Designing a minibinder against an Aha1-like protein

How does a small helical protein grip a surface that mixes greasy and charged groups? The target, an activator of Hsp90 ATPase homolog 1-like family protein from the Terrabacteria group, presents tryptophan rings, glycine-rich stretches with exposed backbone, and scattered glutamates. A binder must cover the nonpolar patches without leaving polar groups stranded.

Target sequence: MAELVLDFQFTSSINQVWTALTDSNMLAKWMWKNDFKPVVGYKFTYRAEPNEWWDGIVEGQVLEVEEPHSLSYTWGTGPEVHTVVWTLTALEDGGTQLHLDQTGISEQPGALEGAKYGQMELVGKLEKLLAEA

Starting binder, 71 residues: MKIKEMMDFVEKQVETSEDFAALFQFIARLEALVEISKDISDEDKKELREFFVKIYEKLAKKLKEKYGKRQ

The predicted pose of the binder on its target:
Amino acid sequence: MAELVLDFQFTSSINQVWTALTDSNMLAKWMWKNDFKPVVGYKFTYRAEPNEWWDGIVEGQVLEVEEPHSLSYTWGTGPEVHTVVWTLTALEDGGTQLHLDQTGISEQPGALEGAKYGQMELVGKLEKLLAEA
Amino acid sequence: MKIKEMMDFVEKQVETSEDFAALFQFIARLEALVEISKDISDEDKKELREFFVKIYEKLAKKLKEKYGKRQ
């Protein structure tokens, strides 16, 4: 199983980044339609655009919530299930460092790079969303 | 499963999709389903693994060009 580790920095406060990671309406703006709630044990779904071979559903379950510092959940859309851990650290300038640790990724060549750029695309949308707020 | 139709669709999606994060989830799902399938021969699984490698590499290149240079 492969592991992806990424770090992002925001000028937004830790509470703003936390809200963008945990509020279903905000998540829908930078990810997909969803019913996410930051409640340990809660089973959530996201819905991307469906096609002939996929209903677009990603499913997960919340593992840990330590507001505003740590959120973890399972994440999968078939037999492969990832564990996603987001860790937030307040910076002295008032901004936020967002740390991603994602495990369970396929060891098939290219899969880790695909996951990396998929996450970079989504977090890029998050950065744009928070810059416009 | 209509493997050739699926492969053609995936290649088209890599060229035309505007939601590459969703496309990655879809490709990862297909890869995982192929690996656990009892209805796909070992020879066909080998061919599909090579196909997924090419697709992942193509997707990573497009995303790096789109987001690695603009961010």

All structures and binding changes here are a computational model's predictions, not observations. Each variant is made from, and compared with, the best design so far, called the working design.

1. F24Y adds a hydroxyl to a ring in binder helix 2 that rests on target A111, G114 and A115. Is the variant predicted to strengthen or weaken binding? To strengthen it. The tyrosine keeps G114 and A115 and trades A111 for target H82, so a polar tip may suit the histidine's surroundings. Y24 enters the working design.

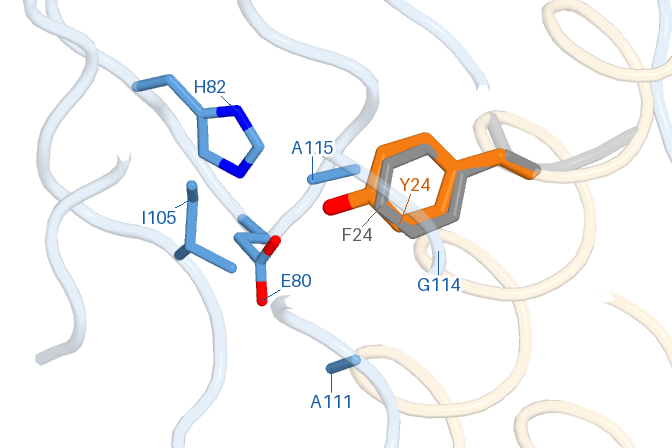
F24Y beside target H82, A111, G114 and A115, with the old side chain gray, the new one orange and target residues blue. Throughout, dashed lines are the polar contacts of just the one model drawn; only those that persist from model to model count as bonds in the text.

2. F20S replaces a helix 2 ring lying against target E121, and V53S replaces a helix 3 valine touching target Q108 and P109. Which direction does predicted affinity move? Upward. S20 keeps the backbone hydrogen bond to E121 and adds a side-chain one, while S53 bonds to the P109 backbone. Small hydroxyl groups plausibly suit these polar partners, though neither mutation can be credited alone. Both are carried forward.

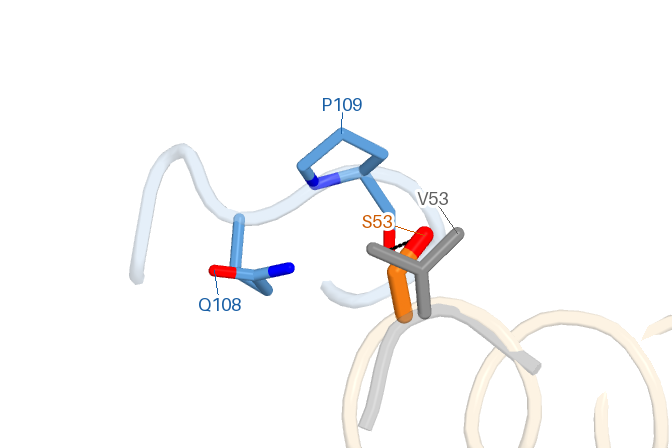
V53S with target Q108 and P109.

3. R29S shortens a helix 2 arginine that lies on target W54 and T77 and bonds to the T77 backbone. Y67I replaces a helix 3 ring touching target M120 and E121. Which way does computed binding go? Downward. S29 bonds to the target's G78 backbone but loses W54, and I67 shifts to target Y117. Lost reach at either position could be responsible.

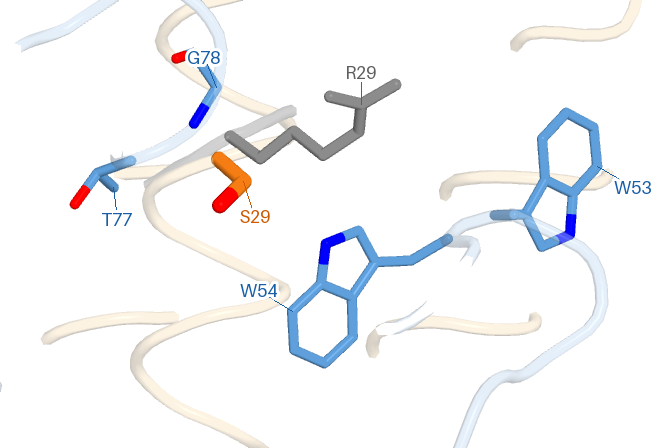
R29S with target W53, W54, T77 and G78.

4. F9L changes a helix 1 ring resting on target N51 and W53, and A32M lengthens a helix 2 alanine against target P79. How does the variant compare with the working design? It is predicted to bind worse. L9 keeps only W53, M32 reaches target E80, and the binder's S53 loses its bond to P109. Reduced coverage at position 9 or crowding at 32 may explain the result.

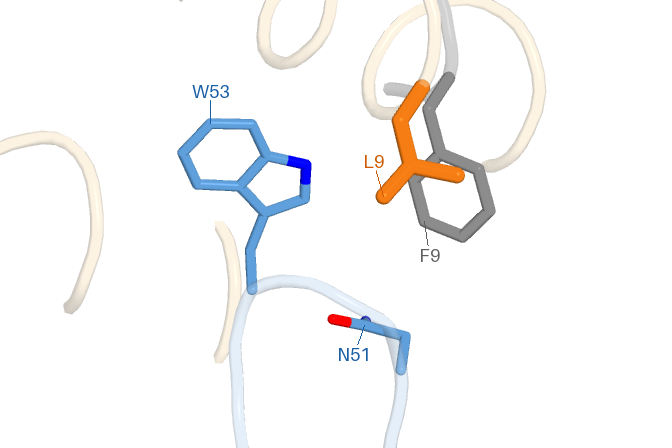
F9L with target N51 and W53.

5. A22P alters a helix 2 alanine touching target W32, while Y56F removes the hydroxyl from a helix 3 ring on target Q108, G110 and A111. Should binding strengthen or weaken? The prediction is that it weakens. F56 keeps its partners and P22 adds target A48, but binder D19 and S20 lose hydrogen bonds to target W32 and E121. Proline may disturb the start of the helix, although either mutation could contribute.

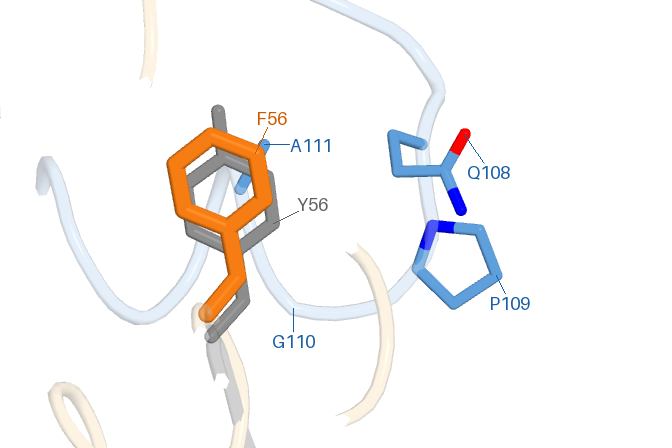
Y56F with target Q108, P109, G110 and A111.

6. F9L again replaces the ring on target N51 and W53, now with A32I at the alanine facing target P79. Where does predicted affinity move? Sharply downward. L9 again loses N51, and I32 stays on P79. Binder A21 loses its backbone bond to target E121, and Y24 leaves target H82. Since this fares worse than variant 4, branched isoleucine seems to fit less well than flexible methionine, at least alongside L9.

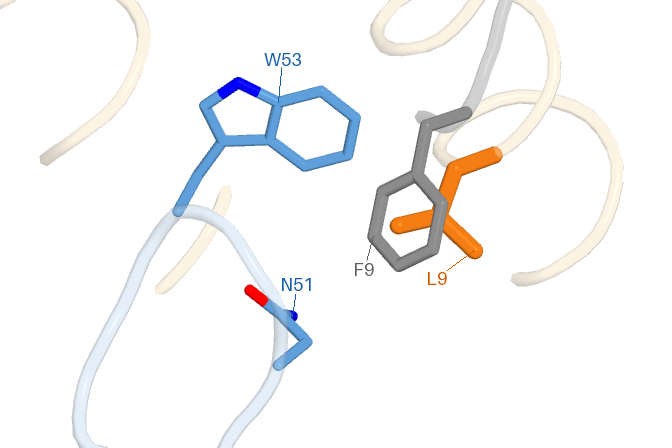
F9L, from the variant also carrying A32I, with target N51 and W53.

7. Q25R replaces a helix 2 glutamine that touches target W54 and W75 and hydrogen-bonds to W75. L33K puts a charge on the same helix, where leucine meets target P79. Which direction does modelled binding take? Steeply downward. R25 gains a salt bridge with target E80 and a bond to H82, its W75 bond now goes to the backbone, and K33 remains on P79. The new pairings may not repay the cost of taking charges out of water.

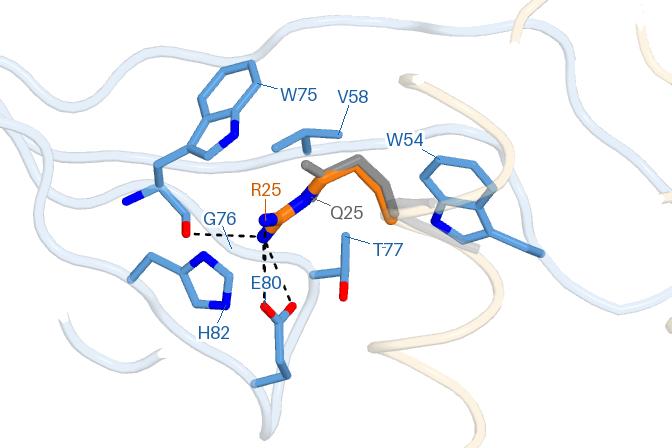
Q25R with target W54, W75, E80 and H82.

8. A21I enlarges a helix 2 alanine nestled against target W32, G118 and L122, with its backbone bonded to E121. Y24W enlarges the ring on target H82, G114 and A115. How does this compare with the working design? It is expected to bind far worse. W24 adds target I105 and a bond to the A111 backbone, but I21 loses the E121 bond. The combined bulk may keep the helix from seating well.

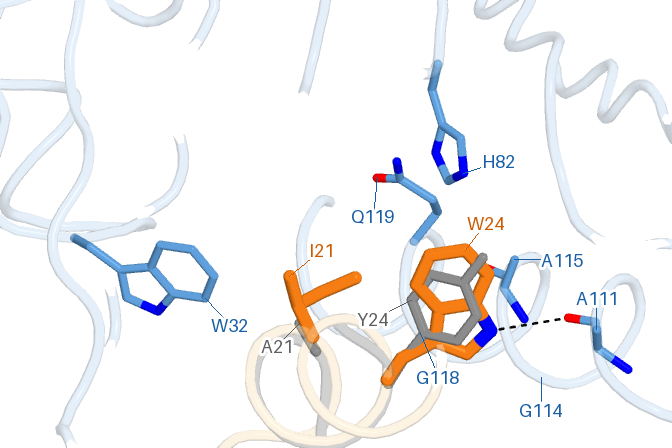
Y24W and A21I with target W32, H82, A111, G114, A115 and G118.

9. Q25E charges the glutamine on target W54 and W75. E31K reverses a helix 2 charge that sits near target E80, bonds to S106 and touches Q108. Is binding predicted to strengthen or weaken? To weaken greatly. K31 forms a salt bridge with E80, and E25 still bonds to W75 but no longer packs against it. Binder A21 loses target W32, G118 and E121. Together with variant 7, this suggests that position 25 prefers a neutral group, though neither variant isolates it.

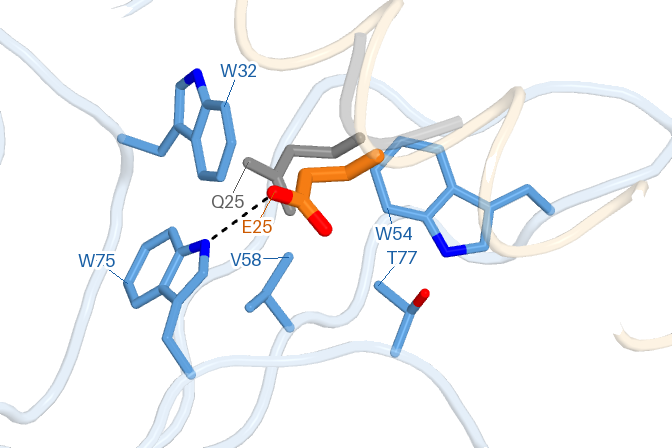
Q25E with target W32, W54, V58, W75 and T77.

10. Y56V shrinks the ring on target Q108, G110 and A111, and Y67W expands the one on target M120 and E121. Which way does computed affinity move? Far downward. V56 retains only G110 and W67 only E121, while binder Q25 loses target W75. Both replacements probably cover the surface less well than tyrosine.

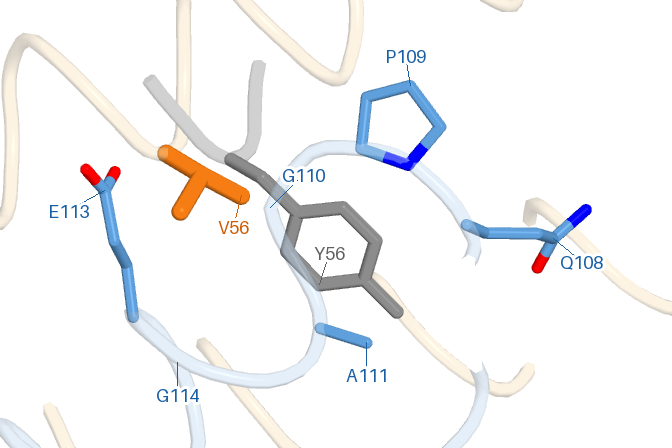
Y56V with target Q108, G110 and A111.

11. Y56F now comes alone, at the tyrosine on target Q108, G110 and A111. Where does predicted binding go? Downward. F56 touches the same residues, so its own contacts do not explain the loss. Binder Y24 shifts from target H82 toward A111, hinting that the missing hydroxyl affects how the binder sits.

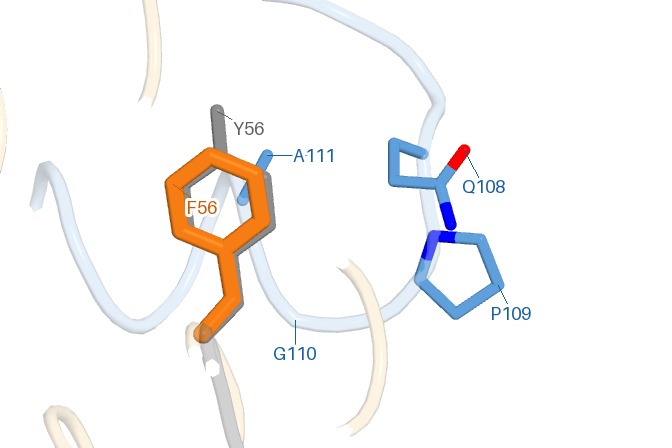
Y56F as a single mutation, with target Q108, P109, G110 and A111.

12. A21P changes the alanine that meets target W32, G118 and L122 and bonds through its backbone to E121. How does the variant measure up to the working design? It is predicted to bind worse. P21 touches all these residues, but the hydrogen bond is gone. Proline has no backbone NH to donate, which is the likely reason.

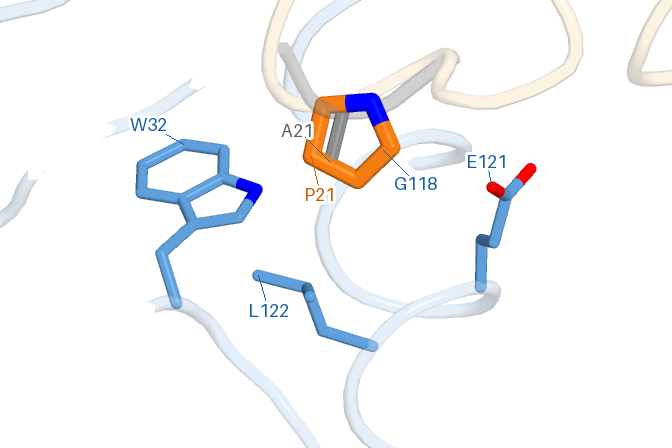
A21P with target W32, G118, E121 and L122.

13. R29K swaps the arginine on target W54 and T77 for another cation. R49F replaces a helix 3 arginine that makes a backbone hydrogen bond with target Q108. Does the model expect stronger or weaker binding? Weaker. K29 preserves the arginine's contacts, whereas F49 only grazes Q108. The lost bond is a possible cause, but lysine may also cover W54 less well than arginine's flat tip does.

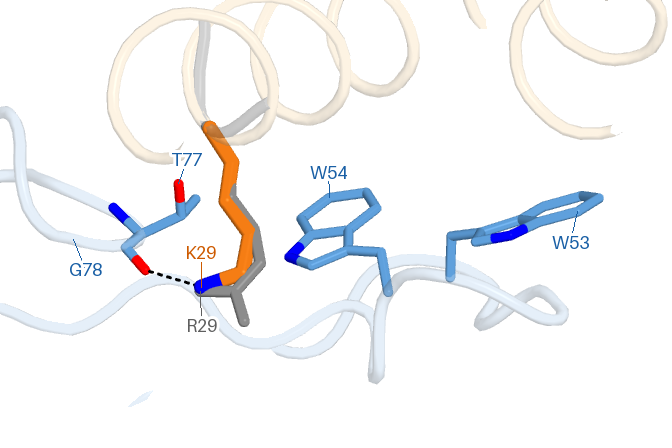
R29K with target W53, W54, T77 and G78.

14. G68A adds a methyl group late in helix 3, where glycine just brushes target Y117. Which direction does predicted affinity move? Nowhere; it stays about the same. A68 makes no lasting contact with the target, so the position appears peripheral. The working design keeps its glycine.

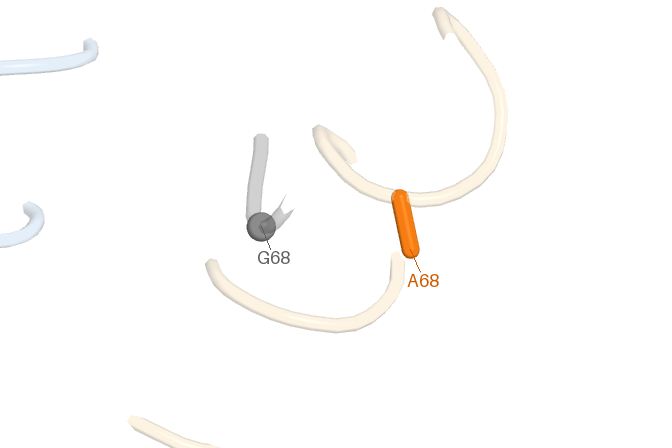
G68A, with the old binder laid onto the new pose and no target residue close enough to be drawn.

15. Y24F restores the original ring at the position touching target H82, G114 and A115. Which way does modelled binding move? Downward. F24 has the same neighbours, so the contacts give no clear reason. The result agrees with variant 1, however, and points to the hydroxyl itself as useful.

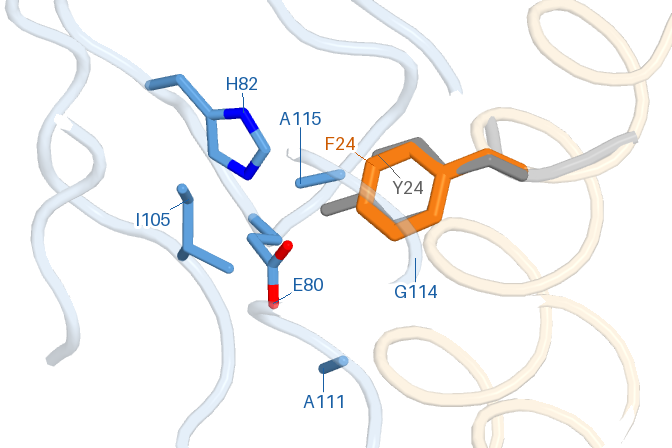
Y24F with target H82, A111, G114 and A115.

16. A32D places a carboxylate where alanine meets target P79. How does the binder compare with the working design? It is predicted to bind worse. D32 still touches P79, but binder A21 loses target G118 and its bond to E121. Repulsion from nearby target E80 may contribute. Because the methionine and isoleucine variants also fall short, limited room is a possible shared cause.

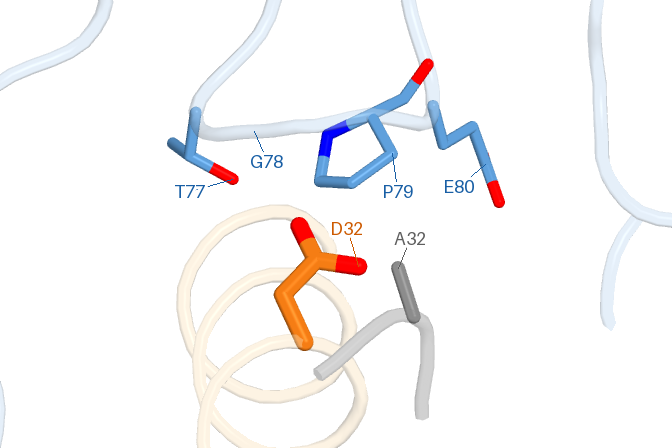
A32D with target T77, G78, P79 and E80.

The best design overall is variant 2, which carries F20S, F24Y and V53S. Its modelled interface is confident, and it is predicted to bind better than the starting design.

Final sequence: MKIKEMMDFVEKQVETSEDSAALYQFIARLEALVEISKDISDEDKKELREFFSKIYEKLAKKLKEKYGKRQ

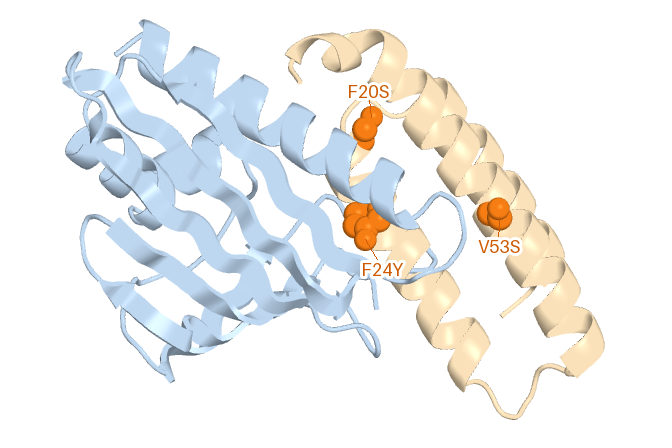
The final complex, with the target pale blue, the binder pale orange and the side chains that differ from the start shown as orange spheres.

What, then, does this target want from a binder? The predictions favor an interface centred on helix 2, with a small residue and a free backbone NH at binder position 21, tyrosine at 24 against target H82, and alanine at 32 against target P79. They also favor tyrosine at 56, over target Q108, G110 and A111. Serines at 20 and 53, supported as a pair, supply hydrogen bonds to target E121 and the P109 backbone.

Evidence from paired mutations is less certain, but it favors keeping the binder's aromatic F9 on target W53, neutral Q25 at target W75, long R29 across target W54, nonpolar L33 on target P79, and R49 and Y67 along helix 3. The predictions discourage proline near the start of helix 2, extra bulk at the alanine contacts, and new charges at 25, 32 or 33. An added salt bridge or contact is no guarantee of better predicted binding.